# Binding a sigma-70 region 4 domain: which side chains suit its surface

The target is the RNA polymerase sigma factor 70 region 4 type 2 domain-containing protein from Eubacteriales. Its site poses a mixed chemical problem. Greasy and aromatic residues such as Phe9, Ile12, Ile18 and Tyr37 want to be covered, yet acidic residues (Glu13, Glu16, Glu40) and basic ones (Lys62, Arg65, Lys69) lie among them. A binder must bury the first group while answering the charges of the others.

The binder is a three-helix minibinder, and helices 1 and 3 supply most of its contacts. The structures and binding effects described here are plausible, but they are computed predictions, not measurements.

Target sequence: MIRNSAKVFADIELREVIYSALQQLKTEYQIILLKYYYQEKLIREIASEEGIPESTVKTKLKRGREKLKEILIKECVIDENEL

Starting binder sequence: SSEEEEEEDSKVLALIYAAKKKALLKFLYKEAEKLSKETRKKAIKLIEKYEKKLEKIIKKIKKEKDTEKKYALAREFQALAREFLRKFEEIANS

Folding the sequences together gives this model.
Amino acid sequence: MIRNSAKVFADIELREVIYSALQQLKTEYQIILLKYYYQEKLIREIASEEGIPESTVKTKLKRGREKLKEILIKECVIDENEL
Amino acid sequence: SSEEEEEEDSKVLALIYAAKKKALLKFLYKEAEKLSKETRKKAIKLIEKYEKKLEKIIKKIKKEKDTEKKYALAREFQALAREFLRKFEEIANS
Repeated sequence: MIRNSAKVFADIELREVIYSALQQLKTEYQIILLKYYYQEKLIREIASEEGIPESTVKTKLKRGREKLKEILIKECVIDENEL
Repeated sequence: SSEEEEEEDSKVLALIYAAKKKALLKFLYKEAEKLSKETRKKAIKLIEKYEKKLEKIIKKIKKEKDTEKKYALAREFQALAREFLRKFEEIANS
């Protein structure tokens, strides 16, 4: 039963906490935040892949980051003191 | 400024991994409830040990301003979480 815990953990992590928060954002922010925070891509790589300027990626990261922070604090029950 | 963006980035990355830690702990405490009393005690001690280790990494991420070092810390978190799961499975299957 527990032998599949890593797979179950991955499903819980993606769907209950972070992925749910990401899905509340416009798709353009979801894609950029995922590439930056989870795929660890450079801003220039994201810009190339999305076909937009690096300055636009930076702006979207700033805006998306602010929105994601609000959602994670409010809905994912993250204590501000854990920051 | 660039420093303010790096601090906010570090706070968000730390928040992401705090959420991952909370989800992992919640899952494993629930799994530990399914174990026999003796085995559950061992599992709970393991959970408490790794909670502290994961929290230390999250605090380092929050304070780290270098992007490459922040992601190296995030990878340390993920490696430690995998080790945690492996040891939990060993206890649960004992």

## 1. Variant Gln78→Arg

Q: Gln78 sits on binder helix 3 and makes no steady contact with the target. Would you expect Gln78→Arg to loosen this binder's hold on the target?

A: No, it is predicted to tighten it, and by a large margin. Arg78 forms a salt bridge with target Glu40. The likely reason is charge: a positive side chain now answers an acidic residue that neutral glutamine left alone. The working design now carries Arg78.

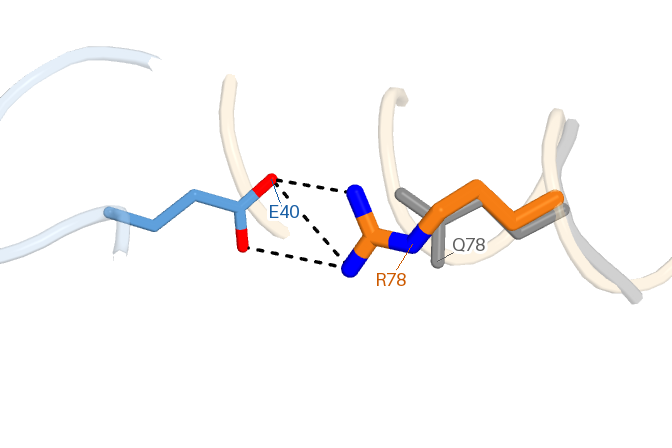
Close-up of Gln78→Arg, with the old side chain in gray, the new one in orange and target Glu40 in blue. In every panel, a dashed line is a polar contact in that particular model; only those that persist from model to model count as bonds in the text.

## 2. Variant Ala74→Ser

Q: Ala74, also on binder helix 3, only grazes target Glu40. Is Ala74→Ser expected to be affinity-enhancing or affinity-reducing?

A: Expected to be neither. Ser74 makes the same slight contact with Glu40. Serine is nearly as small as alanine, so the replacement probably disturbs little, and its added hydroxyl finds no new partner on the target. The working design keeps Ala74.

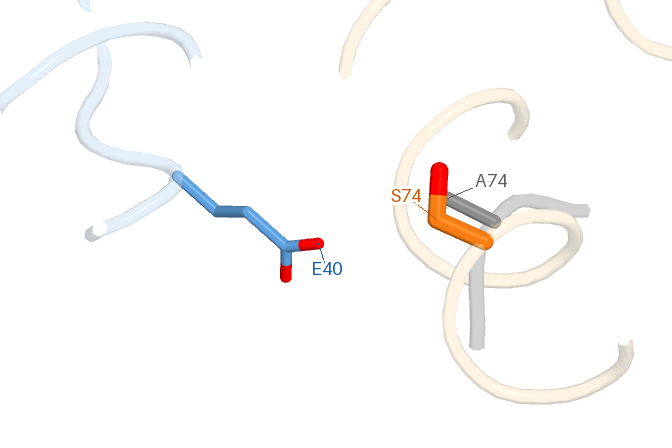
Close-up of Ala74→Ser on the binder, with target Glu40.

## 3. Variant Tyr71→Lys

Q: Tyr71 on binder helix 3 packs against target Glu40, and its side chain hydrogen-bonds to the backbone of target Tyr36. Does Tyr71→Lys cost us anything in binding to the target?

A: No cost; binding is predicted to hold. Lys71 still packs on Glu40 and hydrogen-bonds to that residue's backbone instead, while binder Glu89 gains contact with target Ser5. One polar link seems to stand in for another, with lysine's positive charge also suited to an acidic neighbor. The result is no better than before, so Tyr71 stays.

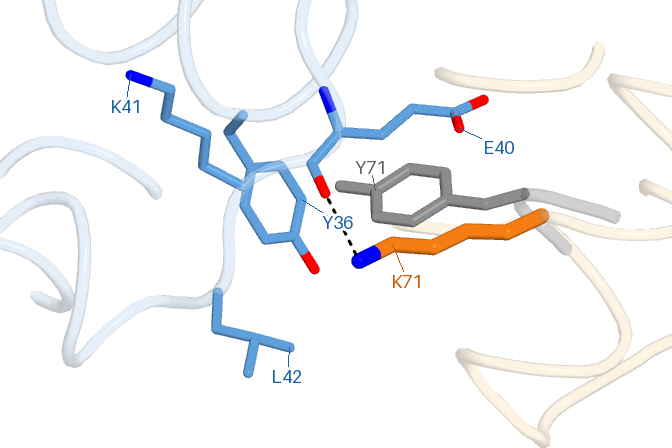
Close-up of Tyr71→Lys on the binder, with target Tyr36, Glu40, Lys41 and Leu42.

## 4. Variant Glu5→Arg

Q: Glu5, near the start of binder helix 1, packs against target Lys62. Kindly let me know what you would expect Glu5→Arg to do to the strength of binding, if anything.

A: Probably weaken it, and the predicted loss is large. The model gives no reliable placement for Arg5, so there are no new contacts to read. Charge offers a plausible reason: the replacement sets a positive side chain near target Lys62 and Arg65, where like charges repel. The working design retains Glu5.

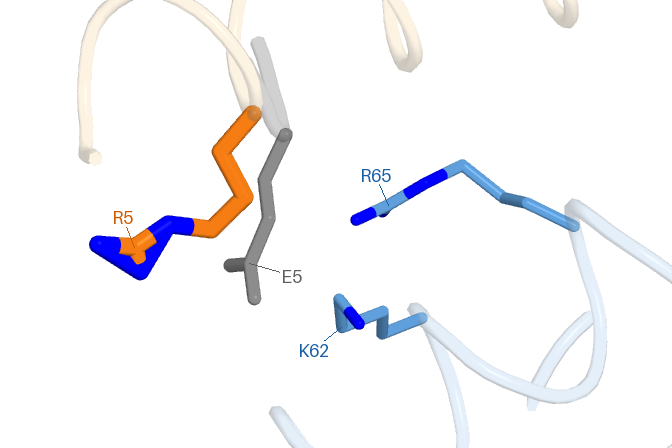
Close-up of Glu5→Arg on the binder, with target Lys62 and Arg65.

## 5. Variant Tyr71→Phe

Q: Position 71 again, where the working design has Tyr71 packed on target Glu40 and hydrogen-bonded to the backbone of target Tyr36. Evaluate Tyr71→Phe: better binder, worse binder, or equivalent?

A: Better binder, by prediction, with a plain gain. Phe71 gives up the hydrogen bond but packs on both Tyr36 and Glu40. The ring stays and the hydroxyl goes, which suggests that the hydrogen bond was worth little here and that a greasier ring suits the spot. Phe71 joins Arg78 in the working design.

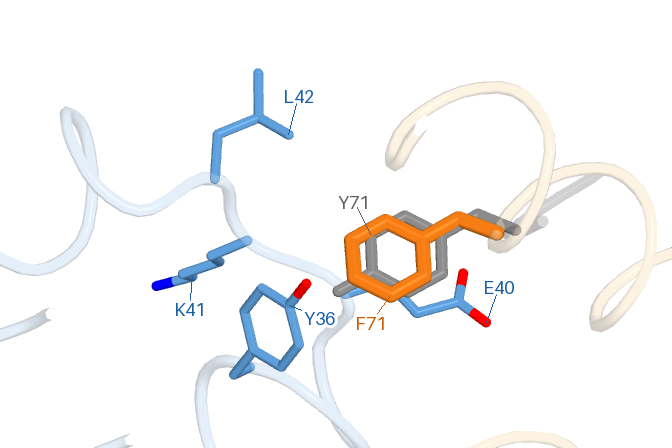
Close-up of Tyr71→Phe on the binder, with target Tyr36, Glu40, Lys41 and Leu42.

## 6. Variant Lys22→Pro

Q: Lys22 lies within binder helix 1. It packs on target Cys76, and its side chain hydrogen-bonds to the backbone of target Cys76 and Val77. Would you expect Lys22→Pro to loosen this binder's hold on the target?

A: Yes, it is predicted to loosen it greatly. No dependable placement emerges for Pro22. Proline lacks the backbone hydrogen that a helix uses for its own hydrogen bonding, so the replacement probably disrupts helix 1 as well as removing lysine's contacts. Lys22 remains in the working design.

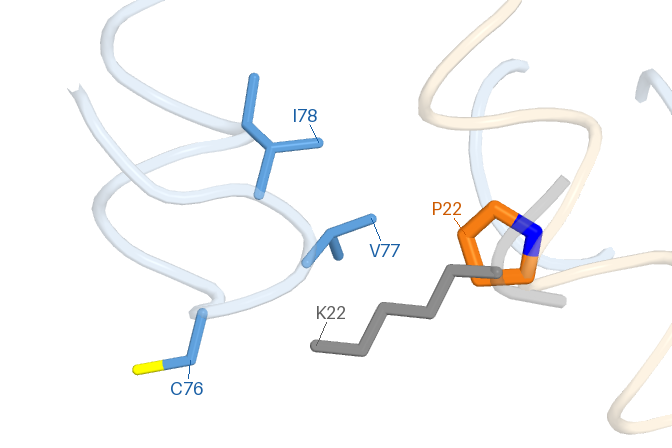
Close-up of Lys22→Pro on the binder, with target Cys76, Val77 and Ile78.

## 7. Variant Ile16→Leu

Q: Ile16 on binder helix 1 packs against target Ile18 and Tyr37. Is Ile16→Leu expected to be affinity-enhancing or affinity-reducing?

A: Expected to be neither. Leu16 keeps both contacts and also reaches target Leu14, Val17 and Leu72. Binder Val12 gains target Leu68, while binder Lys20 loses target Ile18. Isoleucine and leucine are equally greasy and equal in size, which may be why the swap matters so little. Ile16 is kept.

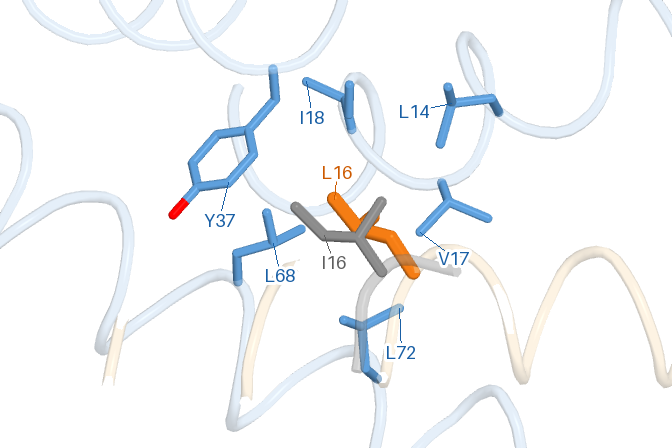
Close-up of Ile16→Leu on the binder, with target Leu14, Val17, Ile18, Tyr37, Leu68 and Leu72.

## 8. Variant Glu89→Asn

Q: Glu89, toward the end of binder helix 3, makes only light contact with target Arg3, Asn4, Ala6 and Lys7. Does Glu89→Asn cost us anything in binding to the target?

A: No cost; binding is predicted to hold. Asn89 packs on target Ile2, while binder Lys22 loses its packing on target Cys76. The replacement removes a negative charge near basic residues, but glutamate's contacts there were slight, so there was probably little to lose. The working design is unchanged.

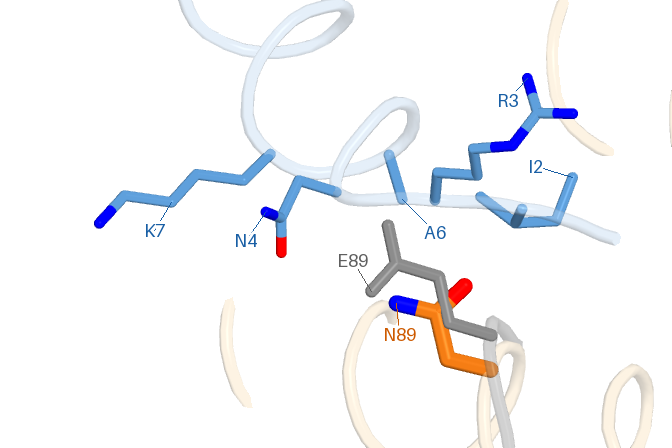
Close-up of Glu89→Asn on the binder, with target Ile2, Arg3, Asn4, Ala6 and Lys7.

## 9. Variant Ala19→Gly

Q: Ala19 on binder helix 1 packs against target Cys76. Kindly let me know what you would expect Ala19→Gly to do to the strength of binding, if anything.

A: Probably weaken it, by a plain step. Gly19 only skims target Ile78. Binder Lys22 loses its packing and hydrogen bond at target Cys76, and binder Lys20 loses target Ile18, though binder Phe88 gains target Ile2. Glycine has no side chain to pack and makes a helix more flexible, so either effect may contribute. Ala19 stays.

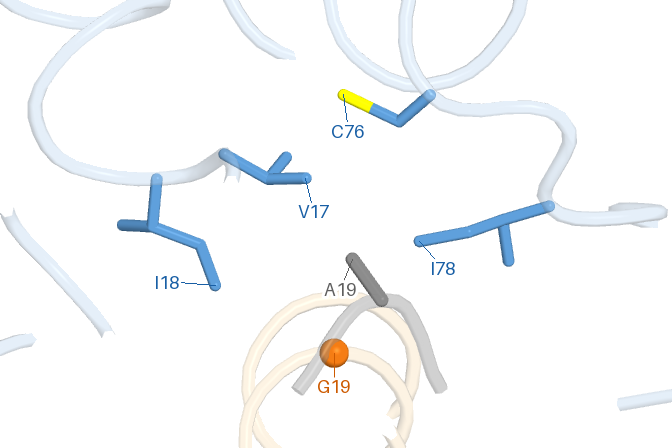
Close-up of Ala19→Gly on the binder, with target Val17, Ile18, Cys76 and Ile78.

## 10. Variant Phe71→Leu

Q: In the working design, Phe71 on helix 3 packs on target Tyr36 and Glu40. Evaluate Phe71→Leu: better binder, worse binder, or equivalent?

A: Worse binder, by prediction, and much worse. Leu71 keeps Glu40 but loses Tyr36. Binder Arg75 loses its salt bridge with Glu40, and binder Ala19 and Lys22 both leave target Cys76. New contacts, including a salt bridge from binder Lys20 to target Glu13, do not make up for this. Loss of the aromatic ring may contribute, but Lys71 also lacks a ring and matched Tyr71, so the size of the drop is not fully explained. Phe71 is retained.

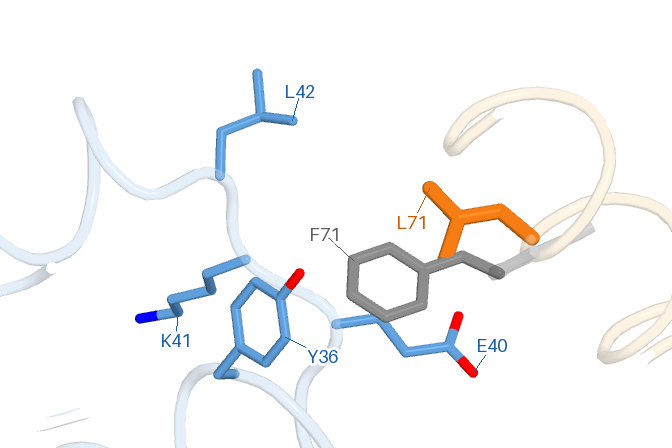
Close-up of Phe71→Leu on the binder, with target Tyr36, Glu40, Lys41 and Leu42.

## 11. Variant Arg75→His

Q: Arg75 on binder helix 3 forms a salt bridge with target Glu40. Would you expect Arg75→His to loosen this binder's hold on the target?

A: No, the hold is predicted to be unchanged. His75 has no steady target contact. Binder Phe71 gains target Leu42, and binder Lys22 loses target Cys76. Arg78 also offers Glu40 a positive charge, which may make Arg75 partly redundant. The working design keeps Arg75.

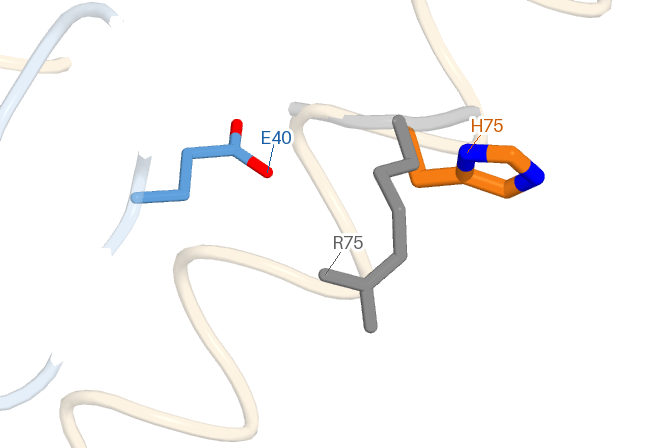
Close-up of Arg75→His on the binder, with target Glu40.

## 12. Variant Phe71→Trp

Q: Phe71 packs on target Tyr36 and Glu40. Is the larger aromatic replacement, Phe71→Trp, expected to be affinity-enhancing or affinity-reducing?

A: Expected to be neither. Trp71 keeps both contacts and adds target Lys41 and Leu42, but binder Lys20 loses target Ile18 and binder Lys22 loses target Cys76. The site appears to accept a bigger ring, with the losses elsewhere perhaps offsetting the extra reach. Phe71 stays in place.

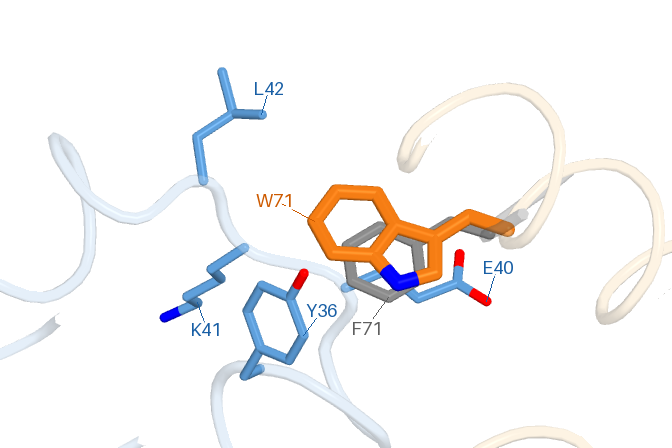
Close-up of Phe71→Trp on the binder, with target Tyr36, Glu40, Lys41 and Leu42.

## 13. Variant Arg75→Lys

Q: Arg75 still pairs with target Glu40 in the working design. Does Arg75→Lys cost us anything in binding to the target?

A: No cost; binding is predicted to hold. Lys75 barely reaches Glu40, but binder Tyr17 now hydrogen-bonds to that residue and binder Phe71 gains target Leu42. In exchange, binder Ile16 and Lys20 lose target Ile18, and binder Leu15 loses target Lys69. As with His75, nearby Arg78 may cover for the weakened charge pairing. Arg75 remains.

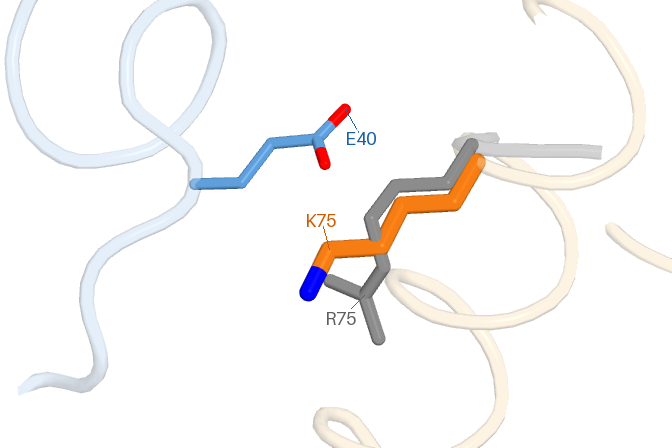
Close-up of Arg75→Lys on the binder, with target Glu40.

## 14. Variant Val12→Phe

Q: Val12 on binder helix 1 packs against target Tyr37, Arg65 and Lys69. Kindly let me know what you would expect Val12→Phe to do to the strength of binding, if anything.

A: Probably strengthen it, by a plain step. Phe12 keeps those contacts and adds target Leu68. The binder also shifts on the target: Ile16 gains Tyr38, Leu15 trades Lys69 for Ile18, and Asp9 loses its salt bridge with Arg65. A larger greasy side chain can cover more surface, though the shift makes its own share hard to isolate. Phe12 enters the working design beside Phe71 and Arg78.

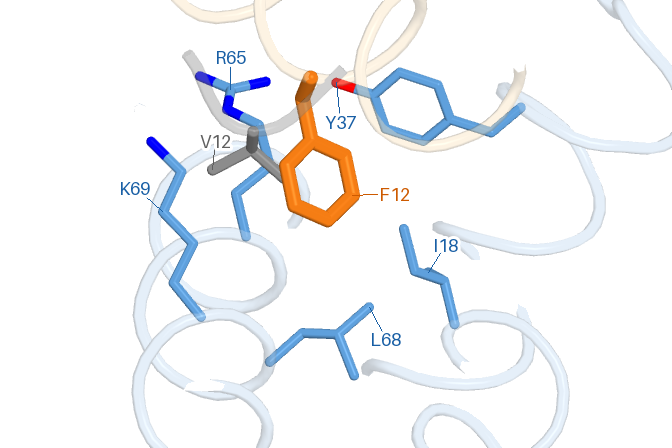
Close-up of Val12→Phe on the binder, with target Ile18, Tyr37, Arg65, Leu68 and Lys69.

## 15. Variant Ala74→Arg

Q: Ala74 on binder helix 3 still only brushes target Glu40. Evaluate Ala74→Arg: better binder, worse binder, or equivalent?

A: Worse binder, by prediction, with a large loss. Arg74 does form a salt bridge with Glu40 and a hydrogen bond to the backbone of target Tyr37. Yet binder Lys20 loses its salt bridge with target Glu13, Leu24 loses target Phe9, and Ala19 loses target Glu16. The long side chain may crowd a spot that tolerates alanine or serine, at the expense of contacts elsewhere. Ala74 is kept.

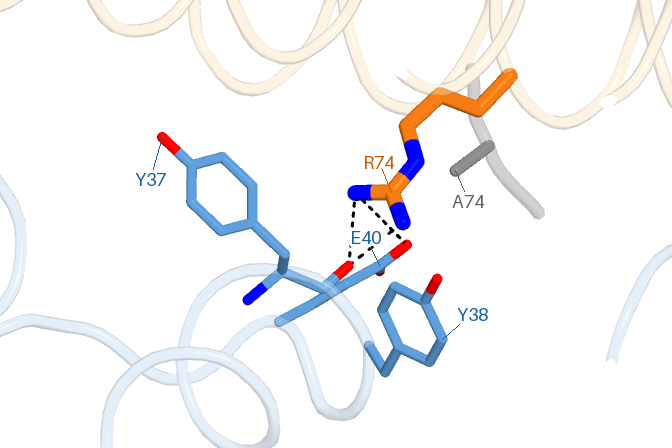
Close-up of Ala74→Arg on the binder, with target Tyr37, Tyr38 and Glu40.

## 16. Variant Leu13→Phe

Q: Leu13 on binder helix 1 packs against target Tyr37. Would you expect Leu13→Phe to loosen this binder's hold on the target?

A: No, the hold is predicted to be unchanged. Phe13 packs on the same tyrosine, and binder Phe71 gains target Lys41. Both side chains are greasy, and the larger one finds no additional target residue, which fits the flat result. Leu13 stays.

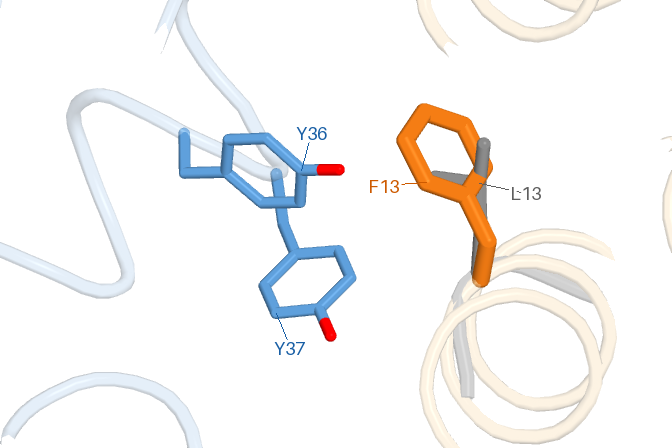
Close-up of Leu13→Phe on the binder, with target Tyr36 and Tyr37.

## 17. Variant Lys20→Ile

Q: Lys20 on binder helix 1 packs on target Glu13 and Glu16 and forms salt bridges with both. Is Lys20→Ile expected to be affinity-enhancing or affinity-reducing?

A: Expected to be reducing, and strongly. Ile20 packs on target Phe9 and Glu13 but cannot form a salt bridge. Binder Asp9 also exchanges its contacts with target Tyr36 for a salt bridge with target Arg65. The probable reason is that the acidic pair loses its positive partner. The working design holds on to Lys20.

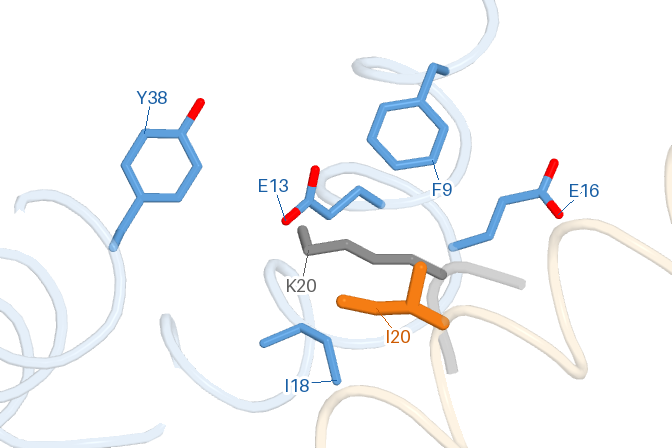
Close-up of Lys20→Ile on the binder, with target Phe9, Glu13, Glu16, Ile18 and Tyr38.

## 18. Variant Ala19→Val

Q: In the shifted working design, Ala19 on helix 1 packs on target Glu16 and Ile18. Does Ala19→Val cost us anything in binding to the target?

A: Yes, binding is predicted to be lost, by a plain step. Val19 touches the same residues, but binder Ala23 loses target Glu16, Phe77 loses target Phe9, and Arg82 loses target Ala6. The added bulk may push neighboring parts of the binder out of place. Ala19 remains.

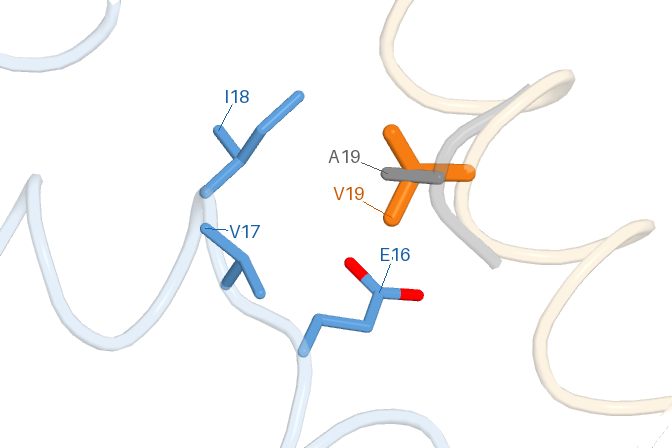
Close-up of Ala19→Val on the binder, with target Glu16, Val17 and Ile18.

## 19. Variant Ala74→Ile

Q: Ala74 on binder helix 3 has its usual faint contact with target Glu40. Kindly let me know what you would expect Ala74→Ile to do to the strength of binding, if anything.

A: Probably weaken it, by a large margin. Ile74 finds no steady target contact, and the binder shifts. Glu5 loses target Lys62, Glu8 loses its salt bridge with target Lys69, and Asp9 loses its hydrogen bond to target Tyr36. Bulk is again the likely problem, this time without any charge to offer Glu40. Ala74 stays.

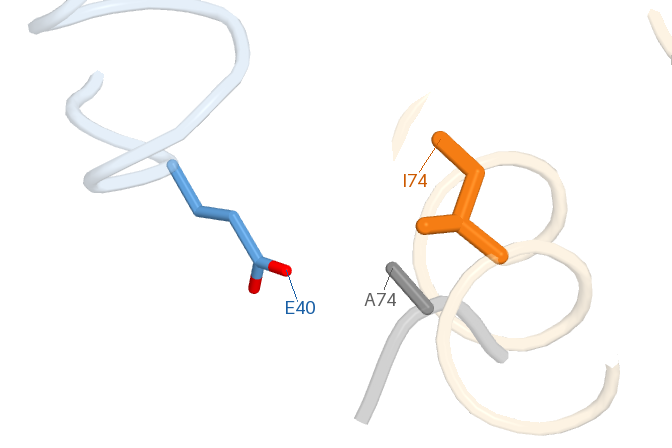
Close-up of Ala74→Ile on the binder, with target Glu40.

## The best design overall

The best design is the working design carrying Gln78→Arg, Tyr71→Phe and Val12→Phe. It is predicted to bind far better than the start.

Final binder sequence: SSEEEEEEDSKFLALIYAAKKKALLKFLYKEAEKLSKETRKKAIKLIEKYEKKLEKIIKKIKKEKDTEKKFALAREFRALAREFLRKFEEIANS

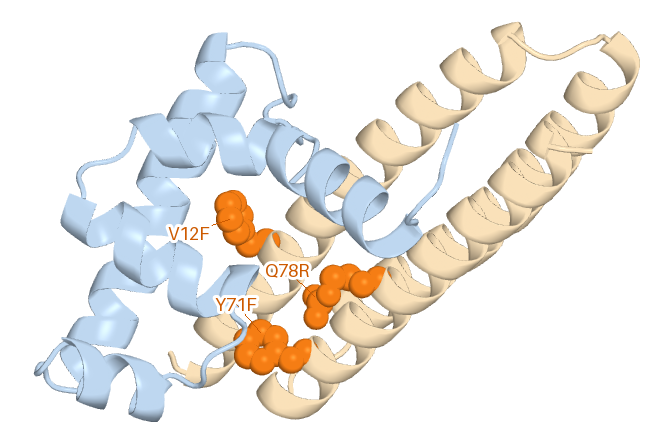
The whole final complex, with the target in pale blue, the binder in pale orange and the side chains that differ from the start as orange spheres.

## What this target wants from a binder

The predictions favor positive charge facing the target's acidic residues. Arg78 answers Glu40, and Lys20 answers Glu13 and Glu16. Arg75 also pairs with Glu40, but histidine and lysine do as well there once Arg78 is present.

They favor an aromatic side chain at position 71, beside target Tyr36 and Glu40. Phenylalanine outranks tyrosine and tryptophan matches phenylalanine, while leucine is much worse. At position 12, phenylalanine improves on valine over target Tyr37, Arg65, Leu68 and Lys69, although the whole binder moves with it. Positions 13 and 16 need greasy side chains less exactingly: the alternatives tried there bind equally well in prediction.

Small residues are favored at positions 19 and 74. Alanine beats both glycine and valine at 19. At 74, serine is harmless, but arginine and isoleucine are costly, so a new salt bridge does not guarantee a gain.

The predictions advise against positive charge at position 5, near target Lys62 and Arg65, and against proline at position 22 within helix 1. Each of these rests on a single replacement, so they are cautions rather than rules.